# Fitting a nanobody to a mixed aromatic and charged surface on janus-B

The site on sex-regulated protein janus-B from Drosophila pseudoobscura pseudoobscura posed a problem of mixed chemistry. Tyrosines and a valine lay among charged residues on a helical face, with strands and phenylalanine-bearing loops completing the surface. A binder had to cover the nonpolar parts without leaving polar groups cut off from water and unpaired.

Target sequence: MKILNCFSLIGQCAKPILRTYTSPAADLLKLPRVDIKEGKLRYLLLSVYIHGETKHARTVVRGWNTDSHDDIYYKNVRAMEKLGLCTKCLGGGKMDNDESARKIKIHGSCKTFGAANHHKTKEILLSSSKYKNFNITVKK

Starting nanobody (VHH): EVQLVESGGGLVQPGRSLTLSCAASGFSIKFYNFGWYRQAPGKQRELVAAIGIFTPDYADSVKGRFTISRDNAKNSIYLQMNSLRPEDTALYYCAAKSAKDGKLYWGQGTQVTVSS

Predicted structure:
Amino acid sequence: MKILNCFSLIGQCAKPILRTYTSPAADLLKLPRVDIKEGKLRYLLLSVYIHGETKHARTVVRGWNTDSHDDIYYKNVRAMEKLGLCTKCLGGGKMDNDESARKIKIHGSCKTFGAANHHKTKEILLSSSKYKNFNITVKK
Amino acid sequence: EVQLVESGGGLVQPGRSLTLSCAASGFSIKFYNFGWYRQAPGKQRELVAAIGIFTPDYADSVKGRFTISRDNAKNSIYLQMNSLRPEDTALYYCAAKSAKDGKLYWGQGTQVTVSS
């Protein structure tokens, strides 16, 4: 007997009803890799994917000024579920984003999800047109 | 320890309703996605309903008759089954998957039998 798991069962929660008939693959490719505010912020590193297709996951950085990493998670999951996309949290931390000085310091962790790989976060920021010329440092 | 305990199964007549519950302990369900699976004798286990953090979805065979819901305050997941049919007879399992590491947990199952 074959048990089963021919799938990512977490993704079953994200079997969306495609009301607009948009392609989830196109929506995944259109997601901004980086969406962060200026100043002192909390951030999460998120893996976003189509249910059952984690091989083509897209890793994104999301951060804003909030008291809780949970707020960042819930806002982003709500948006992703509307697009028919699944989300896995790879951890979090904090950023000091000084855009006028073109400096970002990445540090800390998230109580709920643990510390993100801050060096991966730096790599993603440097791959973006807005932050490619920033001095980005990772502490701890 | 992570545990999922299903309850609410039983023997019911066709056309009647039944509510299954999945009580979670050892973790908060706030960051977990859930599914209800069923397995009839001699058949493969199949997903019948799933719920993300916000969004439910259903297999075509149960759409309009079954409703999945979550109550984070009670740390529980529910499956409301209306207009039950003999082909809904199966062992029903609750499954949970972590948003952090993707680890999958199963309950022991609760039997639903729909018969005259």

Numbering is sequential along each chain, not by an antibody scheme. Every structure, and every gain, loss or neutral outcome, was a computational estimate rather than a measurement.

Initially, binder Lys30 in CDR1 formed a salt bridge with target Asp70, and binder Phe31 lay against target Asp70, Tyr73, Tyr74, Thr112 and Phe113. CDR2 covered the helical face and hydrogen-bonded to target Glu81, CDR3 reached target Tyr73, Cys89 and Phe113, and framework Tyr37 touched target Phe7. Each trial applied script-chosen changes to the template, meaning the best design so far, and was judged against it.

## Trial 1: p.Thr55Val/p.Lys97Leu/p.Ala99Asn

Predicted binding was essentially unchanged, and the template stayed. In CDR2, Val55 lost threonine's side-chain hydrogen bond to target Glu81 but kept the backbone one. In CDR3, Leu97 found target Leu4, Asn5 and Cys6 in a shifted pose, and Asn99 hydrogen-bonded to target Tyr73, which alanine had only touched. The new contacts brought no net benefit.

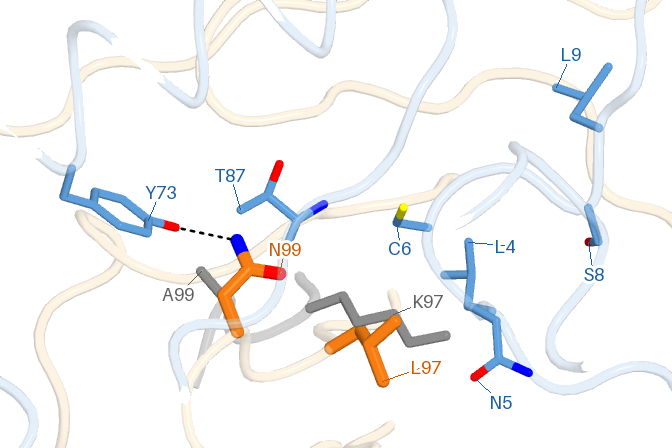
Changes p.Lys97Leu/p.Ala99Asn near target Leu4, Asn5, Cys6 and Tyr73, with old side chains gray, new ones orange and target residues blue. These views use one predicted model apiece and draw its polar contacts as dashes; only those that persist from model to model count as bonds in the text.

## Trial 2: p.Thr55Arg/p.Asp101Thr

This pair probably reduced predicted binding and was dropped. Binder Arg55 kept the backbone bond to target Glu81 and reached target Gln12, but no salt bridge replaced the lost hydroxyl bond. CDR3 position 101 only grazed target Lys88 with either residue. Binder Tyr37 gained contacts, while binder Ile53 and Lys100 lost target Tyr73 and Phe113, respectively.

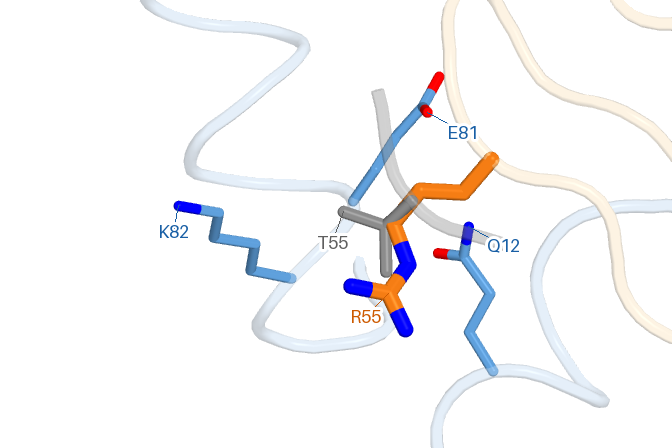
Change p.Thr55Arg with target Gln12, Glu81 and Lys82.

## Trial 3: p.Lys97Met/p.Ser98Thr/p.Lys100Glu

These CDR3 changes left predicted binding about the same and were not kept. Binder position 97, previously unengaged, now met target Tyr49, His51 and Gly52, while Thr98 made only glancing contact. Binder position 100 exchanged target Phe113 for Leu90. Because the nanobody sat in a different pose, these contacts said little about individual side chains.

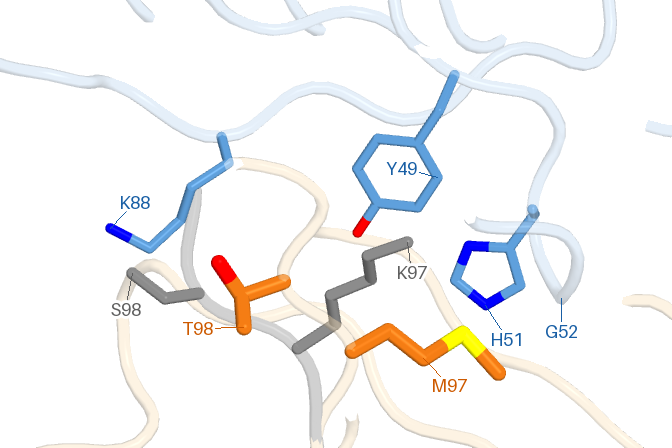
Changes p.Lys97Met/p.Ser98Thr near target Tyr49, His51, Gly52 and Lys88, with the old binder overlaid on the new pose.

## Trial 4: p.Thr55Ile/p.Ala99Asn

The variant was predicted to bind more tightly and became the template. Binder Ile55 gave up the hydroxyl bond to target Glu81, kept the backbone bond and extended its packing to target Lys82. Binder Asn99 again hydrogen-bonded to target Tyr73 and preserved the backbone pairing with target Cys89.

Asn99 had also appeared in the neutral first trial, so the difference lay in isoleucine versus valine, in retaining Lys97, or both. Isoleucine plausibly covered the hydrocarbon stems of the target's charged side chains better.

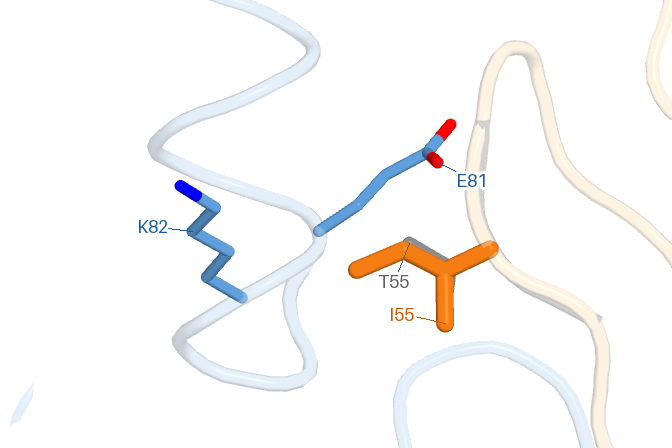
Change p.Thr55Ile beside target Glu81 and Lys82.

## Trial 5: p.Asn33Pro/p.Lys97Arg

Predicted binding was greatly reduced, and the template stood. Both binder positions still touched target Phe7, and Arg97 added hydrogen bonds to that loop's backbone. However, the pose shifted, binder Ile53 and Phe54 lost some helix packing, and Asn99 lost its bond to target Tyr73. Proline may have distorted CDR1, or arginine may have drawn the binder aside.

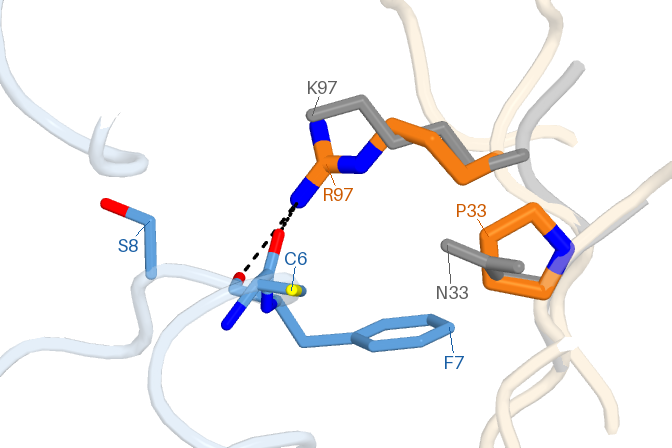
Changes p.Asn33Pro/p.Lys97Arg near target Cys6, Phe7 and Ser8, with the old binder overlaid on the new pose.

## Trial 6: p.Phe31His/p.Ile55Arg/p.Asp57Ala

These changes were predicted to destabilize the complex severely and were discarded. No reliable pose emerged, so only the old contacts offered clues. Binder Phe31 had sat among target aromatic rings and Ile55 against target Glu81 and Lys82, whereas binder Asp57 had no steady partner. More polar residues at the two packing positions may have been responsible.

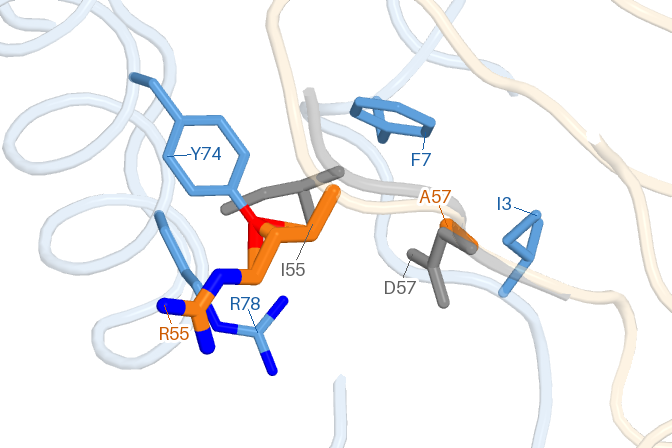
Changes p.Ile55Arg/p.Asp57Ala with target Ile3, Phe7, Tyr74 and Arg78, the old binder overlaid on the new pose.

## Trial 7: p.Phe54Tyr/p.Ile55Arg/p.Ala96Asp

Much weaker binding was predicted, and the template was retained. The variant could not be placed with confidence. Binder Phe54 had covered target Tyr74, Val77 and Arg78, and binder Ala96 had brushed target Phe7. All three changes added polarity, which is costly to bury, and arginine at 55 again accompanied a loss without being tested alone.

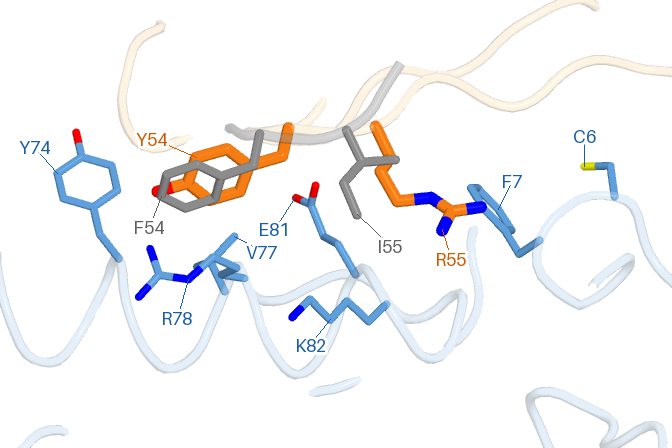
Changes p.Phe54Tyr/p.Ile55Arg with target Tyr74, Val77, Arg78, Glu81 and Lys82.

## Trial 8: p.Asp57Ile/p.Asn99Ile/p.Leu104Trp

This set sharply reduced predicted binding and was rejected. Its pose was uncertain. Binder Ile99 could not supply asparagine's side-chain bond to target Tyr73, and tryptophan may have been too bulky where CDR3 Leu104 had met target Phe7. Binder Asp57 had no steady contact to lose.

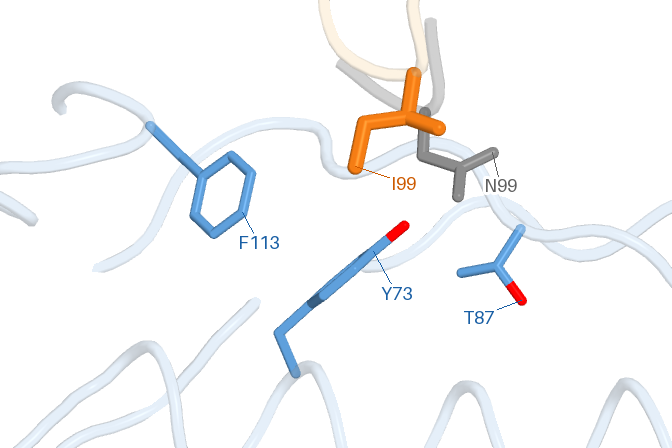
Change p.Asn99Ile with target Tyr73, Thr87 and Phe113.

## Trial 9: p.Lys30Arg/p.Gly102Leu

Predicted binding improved slightly, and both changes were carried forward. In the template, binder Lys30 had retained only its backbone bond to target Tyr74. Arg30, with its broad guanidinium group, added another bond to that tyrosine and a salt bridge with target Asp70. In CDR3, Leu102 rested against target Tyr49 and Lys88, where glycine had hardly reached the lysine. The pose shifted, and either change could have supplied the small gain.

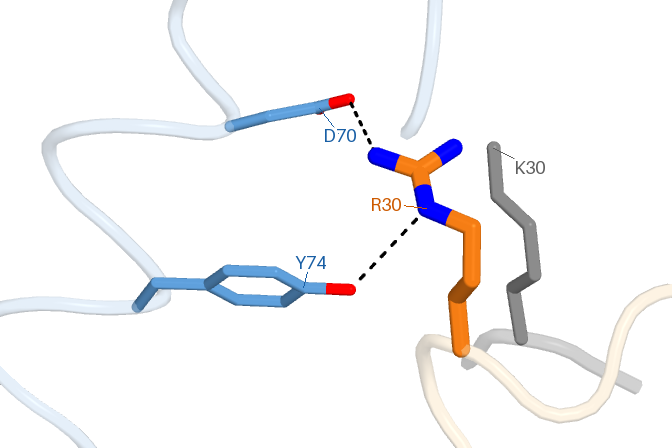
Change p.Lys30Arg beside target Asp70 and Tyr74.

## Trial 10: p.Phe31Tyr/p.Phe34Leu/p.Asp57Ser

Together these were predicted to stabilize the complex, and all entered the template. In a shifted pose, binder Tyr31 kept most of phenylalanine's packing, lost target Tyr74 and hydrogen-bonded to target Asp70. Binder position 34 still only skimmed target Phe7, and Ser57 lost a contact that aspartate had by then made with target Ile3. Pairing a hydroxyl with a carboxylate was the likeliest benefit, though it was not isolated.

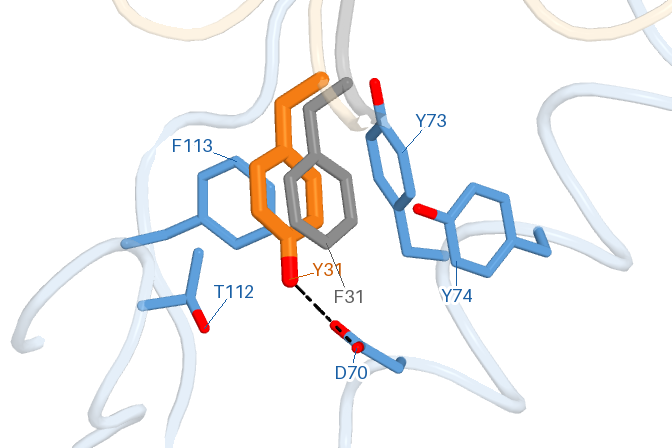
Change p.Phe31Tyr among target Asp70, Tyr73, Tyr74, Thr112 and Phe113.

## Trial 11: p.Tyr31Ser/p.Phe54Lys/p.Lys97Tyr

The variant was predicted to bind far more weakly and was set aside. No dependable pose was found. Removing the binder's rings at 31 and 54 presumably stripped much of its packing from the helical face, and tyrosine at 97, where lysine had touched target Phe7, did not compensate.

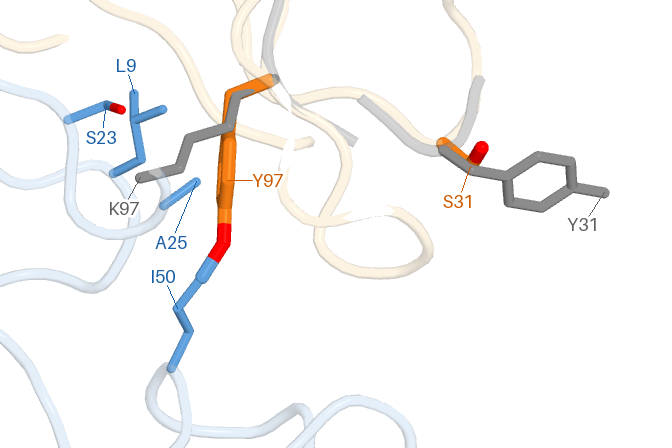
Changes p.Tyr31Ser/p.Lys97Tyr with target Leu9, Ser23, Ala25 and Ile50, the old binder overlaid on the new pose.

## Trial 12: p.Asn33His/p.Ala50Phe

A large reduction in predicted binding left the template in place. Binder position 33 moved from target Phe7 to Cys86. In CDR2, Phe50 pressed against target Cys6, Phe7 and His51, where alanine had made only marginal contact. The framework also gained contacts as the pose shifted, so the contacts alone did not explain the loss.

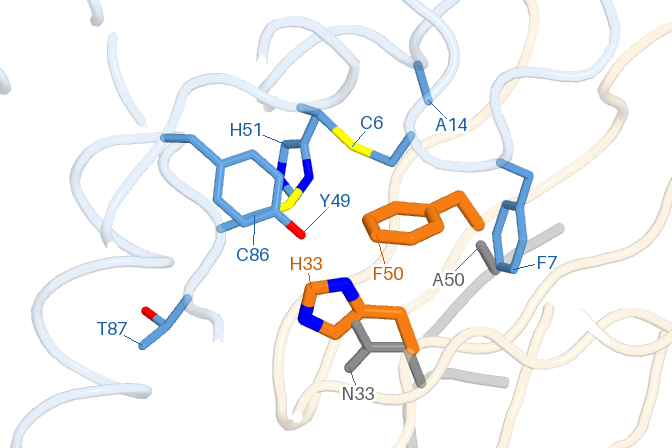
Changes p.Asn33His/p.Ala50Phe with target Cys6, Phe7, His51 and Cys86.

## Trial 13: p.Leu34Phe/p.Asn99Gly

Predicted binding was reduced, and neither change was kept. Binder position 34 remained peripheral in a shifted pose. Binder Gly99 preserved the backbone pairing with target Cys89 but lost the bond to target Tyr73. That loss, or glycine's flexibility, was a plausible cause, although an effect of Phe34 within the nanobody could not be excluded.

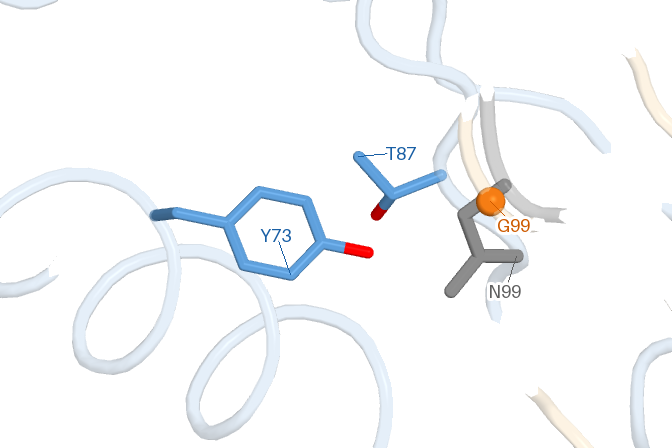
Change p.Asn99Gly near target Tyr73 and Thr87.

## Trial 14: p.Arg30Val/p.Gly35Met/p.Phe54Trp

Strong destabilization of the complex was predicted, so the template stayed. The pose was too uncertain to interpret. Binder Val30 could not reproduce arginine's side-chain bonds to target Asp70 and Tyr74. Binder Met35 may also have crowded target Phe7, and Trp54 may have been too large for phenylalanine's place on the helix.

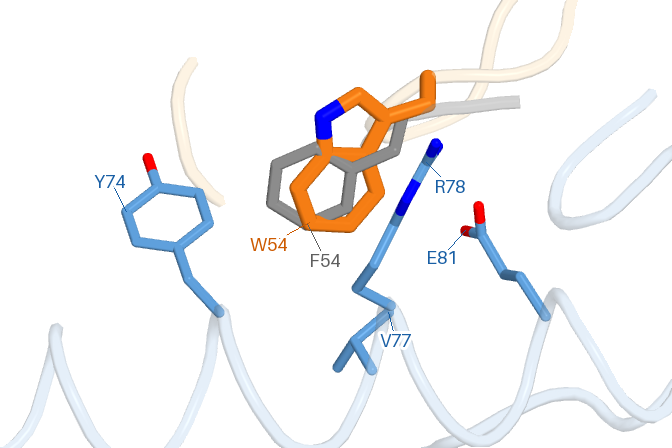
Change p.Phe54Trp with target Tyr74, Val77, Arg78 and Glu81.

## Trial 15: p.Tyr31Phe/p.Leu102Asp

This variant was predicted to bind more weakly and was not adopted. As the pose shifted, binder Phe31 regained target Tyr74 but lost the bond to target Asp70, and binder Arg30 lost its backbone bond. Binder Asp102 gave up target Tyr49 and formed a salt bridge with target Lys88, which apparently did not repay those losses.

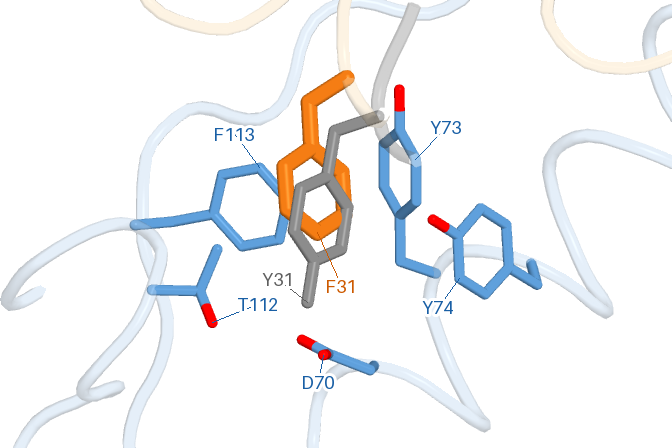
Change p.Tyr31Phe among target Asp70, Tyr73, Tyr74, Thr112 and Phe113.

## Trial 16: p.Tyr31Phe/p.Asn33Ala

The pair reduced predicted binding and was dropped. Binder Phe31 again lacked the bond to target Asp70, and binder positions 33 and 104 both lost target Phe7 in a shifted pose. This second reversion supported a role for the tyrosine hydroxyl, though the lost loop packing could also have mattered.

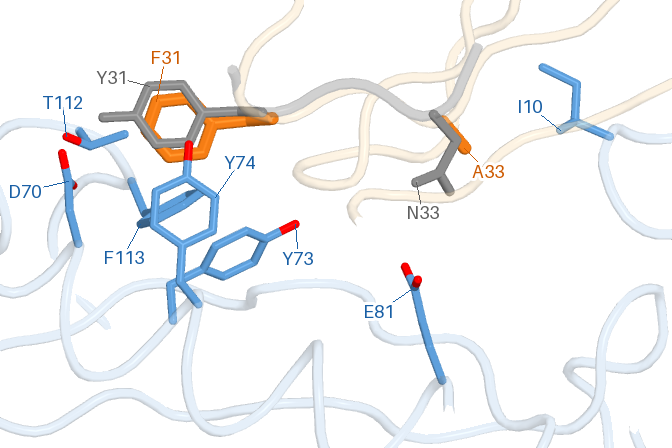
Changes p.Tyr31Phe/p.Asn33Ala with target Ile10, Asp70, Tyr73, Tyr74 and Phe113.

## The design carrying p.Lys30Arg/p.Phe31Tyr/p.Phe34Leu/p.Thr55Ile/p.Asp57Ser/p.Ala99Asn/p.Gly102Leu

The best design combined trials 4, 9 and 10. It was predicted to bind far more tightly than the starting nanobody, with a confidently modelled interface.

Final sequence: EVQLVESGGGLVQPGRSLTLSCAASGFSIRYYNLGWYRQAPGKQRELVAAIGIFIPSYADSVKGRFTISRDNAKNSIYLQMNSLRPEDTALYYCAAKSNKDLKLYWGQGTQVTVSS

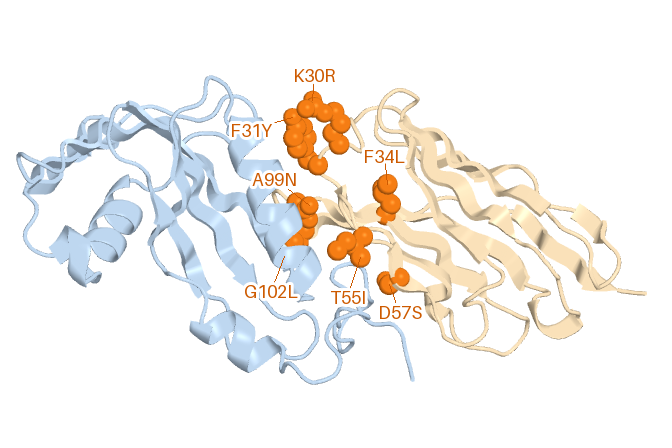
The final complex, with the target pale blue, the binder pale orange and side chains that differ from the start as orange spheres.

## What the predictions favored

Around target Asp70, Tyr73 and Tyr74, the predictions favored side chains able to hydrogen-bond: arginine at binder position 30, tyrosine at 31 and asparagine at 99. Farther along the helix they favored nonpolar cover from binder Ile53, Phe54 and Ile55, whose backbones satisfied target Glu81. CDR3 added a backbone pairing with target Cys89, Lys100 against target Phe113, and a leucine at 102 against target Tyr49 and Lys88. Binder Asn33, Tyr37, Ala95, Lys97 and Leu104 surrounded target Phe7, while binder Leu34 and Ser57 had no clear interface role.

The predictions disfavored variants with arginine at binder position 55, replacements for Phe54, histidine or serine at 31, or substitutions at 33. Added bulk or charge near target Phe7 also accompanied large losses. Since every trial combined changes, these preferences remained inferences. Overall, the modelled site favored retaining the helix packing while pairing nearby polar groups, and extra contacts with the target's N-terminal loop were no substitute.